# Mutations in a minibinder against an S4 domain protein

The target was an RNA-binding S4 domain-containing protein from Actinomycetota.

Target sequence: MRVDVWLWAVRLAKSRSVATAWCRAGHVRVNGSRVKPASSVKVGDTVEFRTDRDRVVDVVALLPRRVGAPEAVKAYVDRSPAPLPREYVAPAGVRDRGTGRPTKRERRALDRLRGRD

Starting binder and first template: QSEYVYGQIEEIAHALQDLADEVGDPEAMRYGDILMELAERAYDNGDYRRLLRLRRRLRRYLRRWRRRERRRRQQ

Predicted complex (target, then binder):
């Protein structure tokens, strides 16, 4: 599966163009190697990418399509460095259980803006 | 069913954007982004008729885009 499509499908990239641009700018690595947008990703790979901060995720599932945020977060384990000093117990406790904003609130705001278009 | 048509829209958009990336066409990349966002909204709202219209628009766009790309390559 293309890495740029996967980043979009699991909602780590807001759009396909964003994911593609990250790869072309050299901001994406798979298992430590810089990748092209068309490079393959598989279950068990570690994907590193840079946005406004460094992100590191382990691939748990390949999704055939983009899904809702609750389903998308199950497709990877987030090992990204936190703004806090360290994620010393990383794999199982990395999910944003108590800090995640309700996606339905964000979706409602987006729908109001998109509905004009 | 809406899920099937949404899946087809994704496949067509990926085909367009894969090719657009290869040739460096940022307009086609943006068009695919917009169509997918509209399709996601239509899917979430259960708006099957809009999904059908979006699929038709995307198919038409890809067909026209491929014709333009073939002519460009021959020059």
């Amino acid at each position: 599966m293309r890495v740029d499509v996967w980043l979009w499908a699991v909602r780590l990239a807001k759009s396909r163009s964003v994911a593609t641009a990250w790869c072309r700018a050299g901001h994406v690595r798979v298992n430590g190697s810089r990748v092209k947008p068309a490079s393959s990703v598989k279950v068990g790979d570690t994907v590193e990418f840079r946005t406004d901060r460094d992100r590191v995720v382990d691939v748990v599932a390949l999704l055939p399509r983009r899904v809702g945020a609750p389903e998308a977060v199950k497709a990877y384990v987030d090992r990204s460095p936190a703004p806090l000093p360290r994620e010393y117990v990383a794999p199982a406790g990395v999910r944003d259980r108590g800090t995640g904003r309700p996606t339905k609130r964000e979706r409602r705001a987006l729908d109001r803006l998109r509905g004009r278009d | 069913q809406s899920e099937y048509v949404y899946g087809q829209i994704e496949e067509i958009a990926h085909a367009l954007q894969d090719l657009a990336d290869e040739v460096g066409d940022p307009e086609a990349m943006r068009y695919g982004d917009i169509l997918m966002e509209l399709a996601e909204r239509a899917y979430d709202n259960g708006d099957y008729r809009r999904l059908l219209r979006l699929r038709r628009r995307l198919r038409r766009y890809l067909r026209r885009w491929r014709r333009r790309e073939r002519r460009r390559r021959q020059q």

All structures and binding effects here are computed estimates that await experimental confirmation.

## D21Y

Binder D21, in helix 1, formed salt bridges with target R2 and R24 and rested against T20. With tyrosine there, the binder was predicted to bind far less readily. The ring met target T20 and P37, but the bridges vanished, as did binder M29's backbone hydrogen bond to target S17. Its bulk may have disturbed the fit.

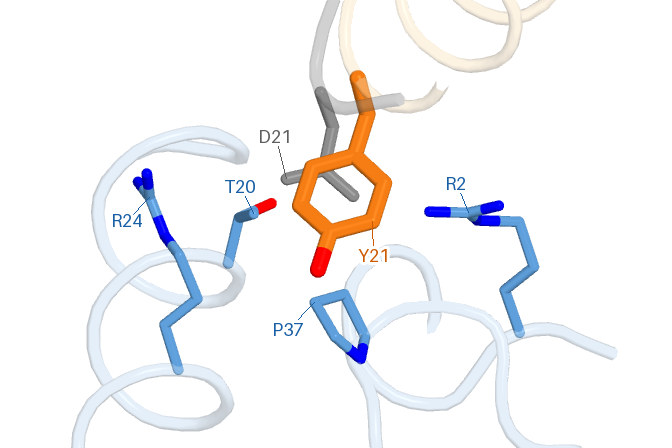
D21Y with target R2, T20, R24 and P37, showing the old side chain in gray, the new in orange and target residues in blue. Dashes in these pictures mark polar contacts in a single prediction; the description keeps to bonds found in a majority of the models.

## D21E

Glutamate lengthened the same arginine-bridging side chain by one carbon. This likely disfavored complex formation, by a large margin. The salt bridges survived and target P37 came into contact, so the contacts did not explain the loss.

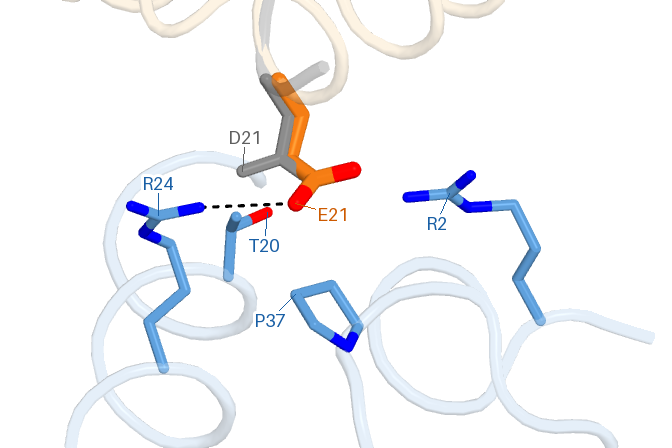
D21E with target R2, T20, R24 and P37.

## E3Q

Binder E3, at the start of helix 1, formed a salt bridge with target R65. The E3Q mutant showed essentially unchanged predicted binding. The pose shifted and glutamine only grazed R65, suggesting that the bridge was dispensable.

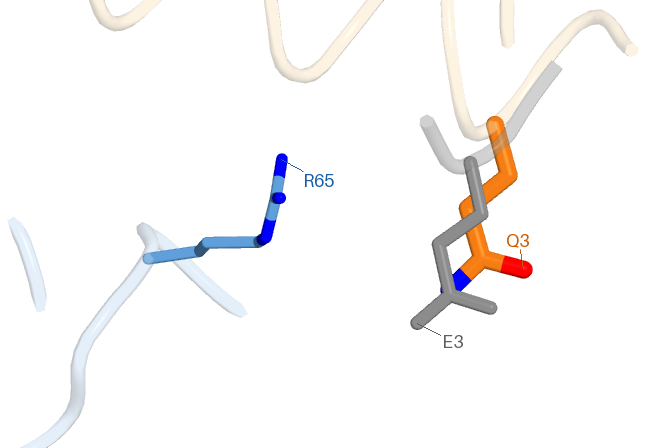
E3Q with target R65.

## E10Q

Binder E10, in helix 1, lay against target W8 and R65 and hydrogen-bonded to the R66 backbone. Carrying glutamine, the binder was expected to bind about as before. The similarly shaped amide kept these contacts, so a negative charge appeared unnecessary.

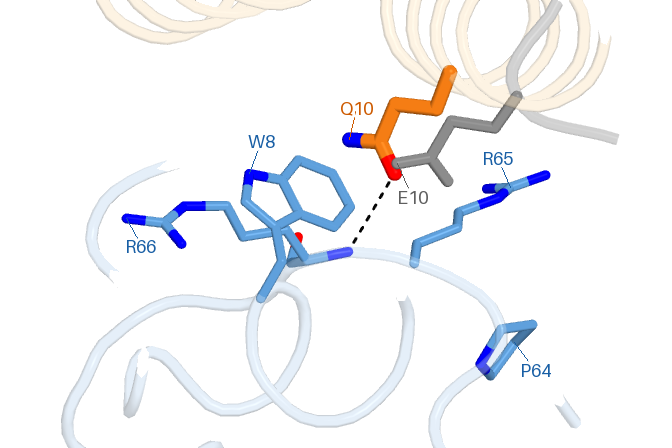
E10Q with target W8, P64, R65 and R66.

## E10K

Lysine reversed the charge at this site beside target W8, R65 and R66. The mutation was predicted to disfavor complex formation strongly. The pose shifted, and K10 kept W8 and the R66 backbone bond but lost R65, plausibly through repulsion from the arginine-rich loop.

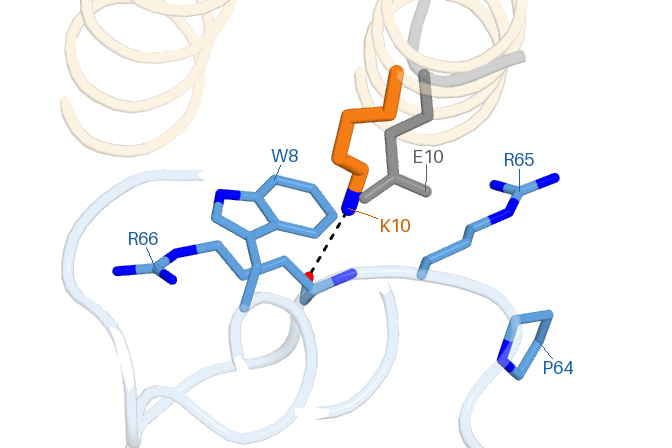
E10K with target W8, P64, R65 and R66.

## M29S

Binder M29, in helix 2, leaned on target S17 and T20, its backbone hydrogen-bonding to S17. The M29S mutant showed much poorer predicted binding. Serine scarcely reached S17, the pose shifted, and binder E40 lost its bridge to target R66, despite minor gains elsewhere. Methionine's long nonpolar chain probably helped seat the helix.

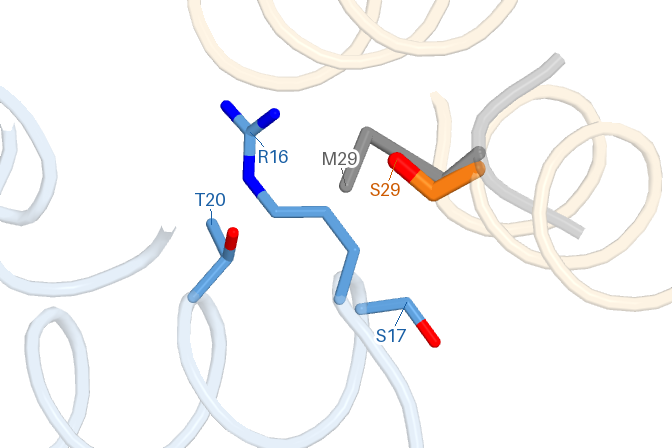
M29S with target R16, S17 and T20.

## M29E/E40K

This mutant replaced both M29, which covered target S17 and T20, and binder E40, further along helix 2, which bridged target R11 and R66. The binder was now predicted to bind far less readily, and could not be placed reliably on the target. Lost packing and a lysine facing arginines were both plausible causes.

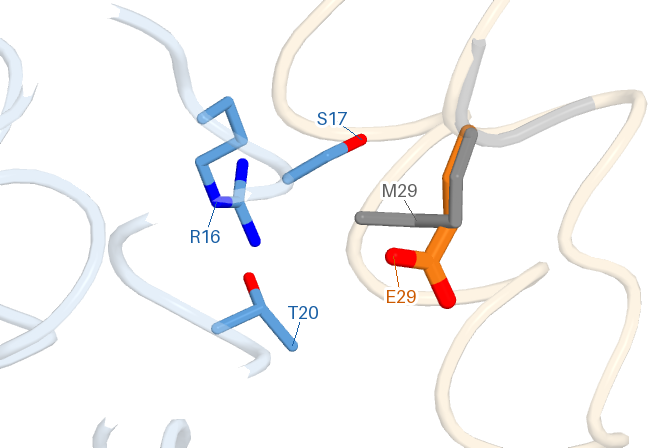
M29E with target R16, S17 and T20, the mutant laid onto the earlier design's pose.

## E3M

Methionine replaced the binder glutamate that paired with target R65. E3M likely favored complex formation, and the mutant became the template. M3 made no lasting target contact, although binder D21 gained contact with target P37. Any benefit was presumably indirect.

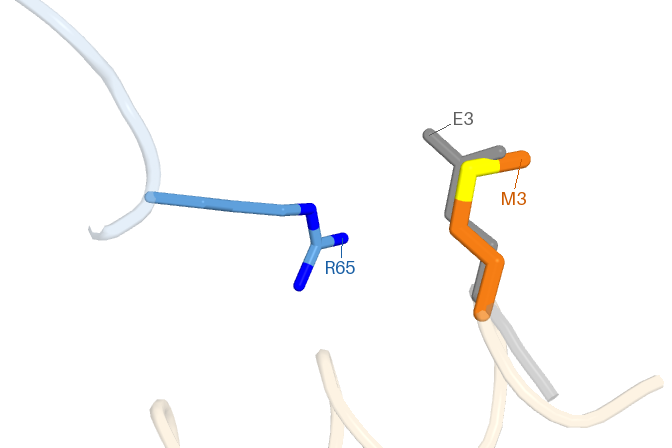
E3M with target R65.

## E10Y

An aromatic ring replaced binder E10, which touched target W8, R65 and the R66 backbone. The mutant showed poorer predicted binding than the template. Tyrosine retained W8 and R65 but hydrogen-bonded to the target P64 backbone instead, and binder E40 lost its bridge to R66. Weaker engagement of R66 may have been the cost in this background.

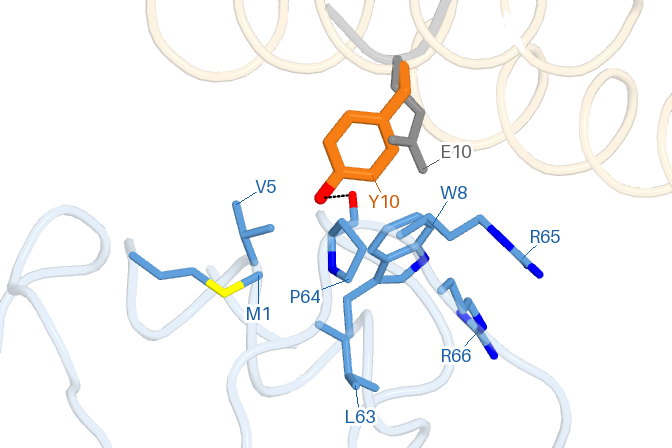
E10Y with target V5, W8, P64, R65 and R66, the old binder laid onto the new pose.

## H14N

Binder H14, in helix 1, contacted target V5 and W8 and hydrogen-bonded to R16. With asparagine, the binder was predicted to bind more readily, and H14N joined E3M in the template. Only the R16 bond remained, suggesting that a compact polar group suited the site better than a ring.

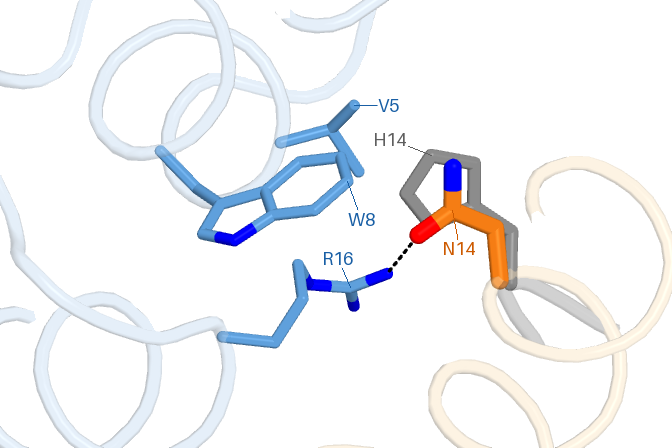
H14N with target V5, W8 and R16.

## D21E on the E3M/H14N template

Binder D21 now touched target T20 and P37 while bridging R2 and R24. Here, glutamate likely left complex formation about the same. It kept the bridges and P37, lost T20 and added a backbone hydrogen bond to R24, while binder M29 lost its packing with target S17. The contrast with the earlier D21E mutant suggested a dependence on the surrounding sequence.

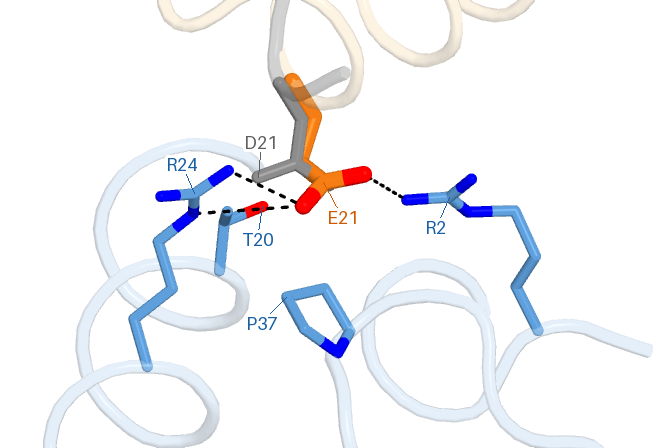
D21E with target R2, T20, R24 and P37.

## E10A/N14Y

Binder E10 lay along target W8, R65 and R66, and binder N14 bonded to target R16. The double mutant showed poorer predicted binding. Alanine only brushed R65, while tyrosine left R16 for target V5, W8 and P64, bonding to the P64 backbone. Binder Y6 also reached R65. The new packing apparently failed to offset the losses, though neither mutation was isolated.

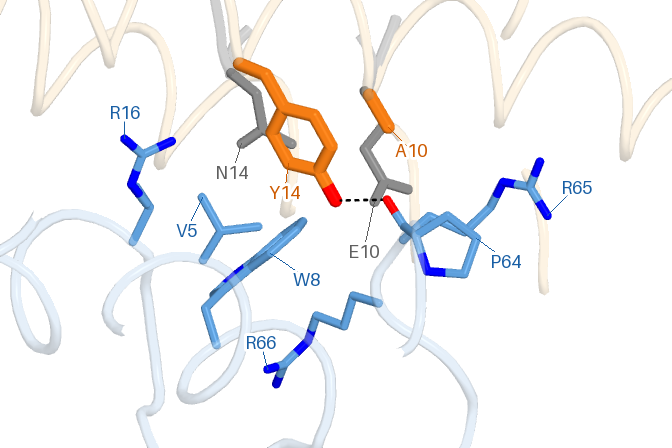
E10A/N14Y with target V5, W8, R16, P64, R65 and R66.

## Q17L/R30D

Binder Q17, in helix 1, rested on target R16, while binder R30, in helix 2, grazed target S17. With both replaced, the binder was expected to bind far less readily. L17 still touched R16 and D30 had no stable partner. The pose shifted and binder D33 lost its bond to the R16 backbone, a disturbance that either mutation could have caused.

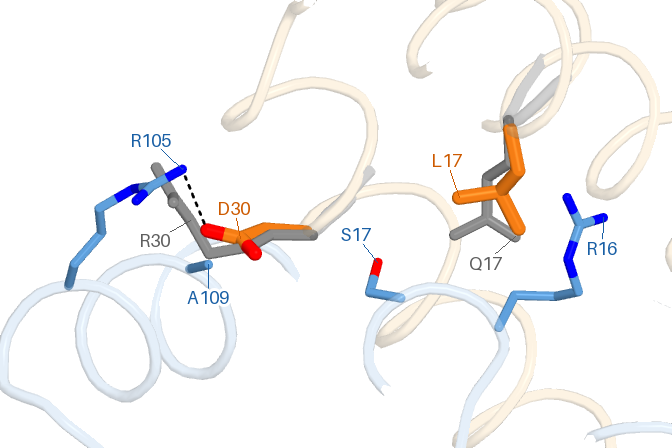
Q17L/R30D with target R16, S17, R105 and A109, the old binder laid onto the new pose.

## Q17E

Glutamate placed a negative charge where binder Q17 met target R16. The mutation likely disfavored complex formation to a large degree. E17 stayed against R16 without forming a salt bridge. The contacts gave no clear explanation, although an unpaired charge near the binder's other acids could be costly.

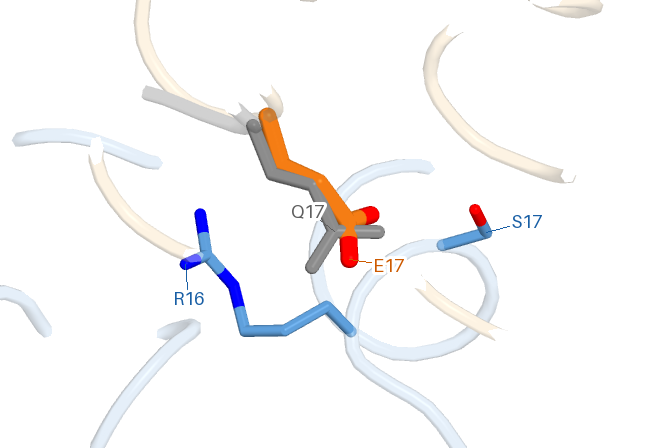
Q17E with target R16 and S17.

## E10Y/D18N

Binder E10 contacted target W8, R65 and R66, and binder D18, also in helix 1, bridged target R2 and R16. The mutant showed better predicted binding and became the template. Y10 spread across target W8, P64, R65 and R66, while N18 held R2 and R16 through hydrogen bonds. The pose shifted, bringing binder E27 to target T103 and the like-charged E106. Because E10Y alone had fared worse before H14N was adopted, the gain could have reflected D18N, the new background or the combination.

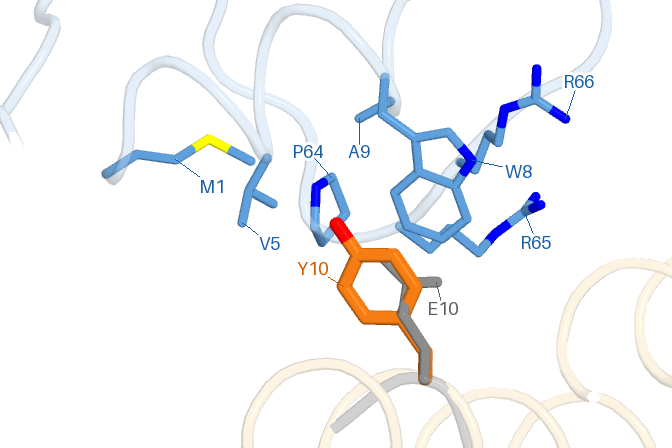
E10Y with target V5, W8, P64, R65 and R66, the old binder laid onto the new pose.

## L38Y

Binder L38, in helix 2, sat against L113 and R114 of the target's last helix. With tyrosine, the binder was predicted to bind much as before. The ring kept both partners and binder E27 added packing with target T103, suggesting a site that accepted extra bulk without rewarding it.

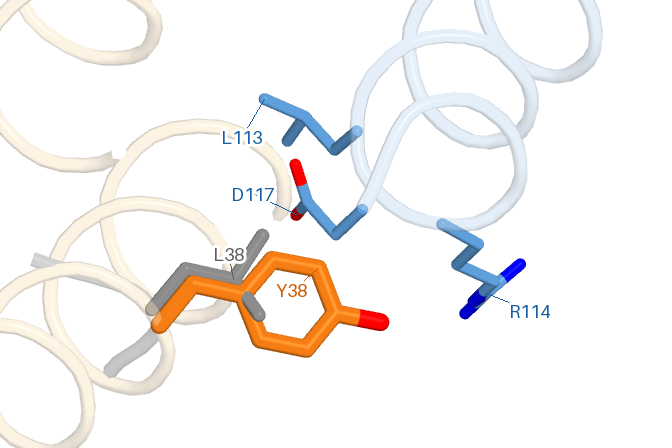
L38Y with target L113, R114 and D117.

## D21G

Glycine removed the binder side chain that bridged target R2 and R24 and touched T20 and P37. D21G likely left complex formation largely unaffected. The G21 backbone hydrogen-bonded to R24, binder M29 traded target T20 for R16, and binder D33 lost packing with target S17. The bridges thus seemed dispensable in this template.

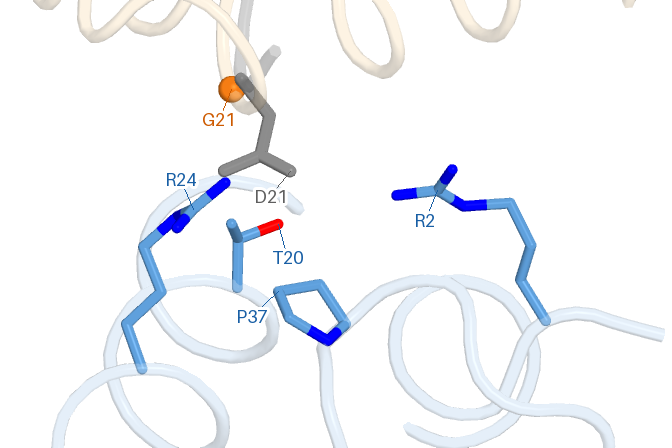
D21G with target R2, T20, R24 and P37.

## Y31H/E40D

In helix 2, binder Y31 covered target A109 and L113, and binder E40 bridged target R11 and R66. The mutant showed much poorer predicted binding. Neither new residue held a steady contact, and binder Y10 and E27 lost interactions with target P64 and T103, respectively. Both replacements may have been too short, but their effects could not be separated.

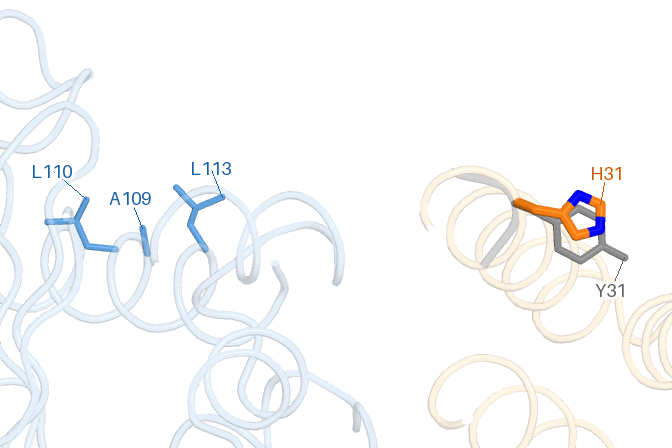
Y31H with target A109, L110 and L113.

## The final design

The best design carried E3M/E10Y/H14N/D18N. It had a confidently modelled interface and far better predicted binding than the starting binder.

Final sequence: QSMYVYGQIYEIANALQNLADEVGDPEAMRYGDILMELAERAYDNGDYRRLLRLRRRLRRYLRRWRRRERRRRQQ

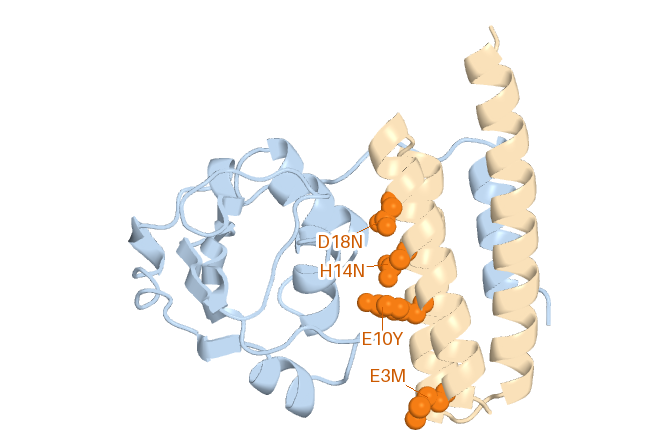
The final complex, with the target in pale blue, the binder in pale orange and side chains that differ from the start as orange spheres.

## What the predictions favor

On binder helix 1, the predictions favored neutral amides at positions 14, 17 and 18, facing target R16 and R2. Position 10, beside target W8 and the P64–R66 loop, accepted glutamate or glutamine, with tyrosine favored only alongside N14 and N18. Methionine was preferred at position 3, and position 21 tolerated glutamate or glycine in later templates. Despite the target's many arginines, salt bridges were not uniformly valuable.

On binder helix 2, the predictions supported a long nonpolar residue at position 29, against target S17 and T20. Mutants altering both Y31 and E40, or M29 and E40, argued tentatively for keeping an aromatic at 31 and a long acid facing target R11 and R66. Binder D33, bonded to target R16 and S17, and I34 and L35, against target L110 and L113, also contributed contacts but were never varied. Position 38 accepted leucine or tyrosine.

The clearest choices to avoid, by prediction, were lysine at binder position 10, glutamate at 17, serine at 29 and, at least in the starting background, a longer or bulkier side chain at 21.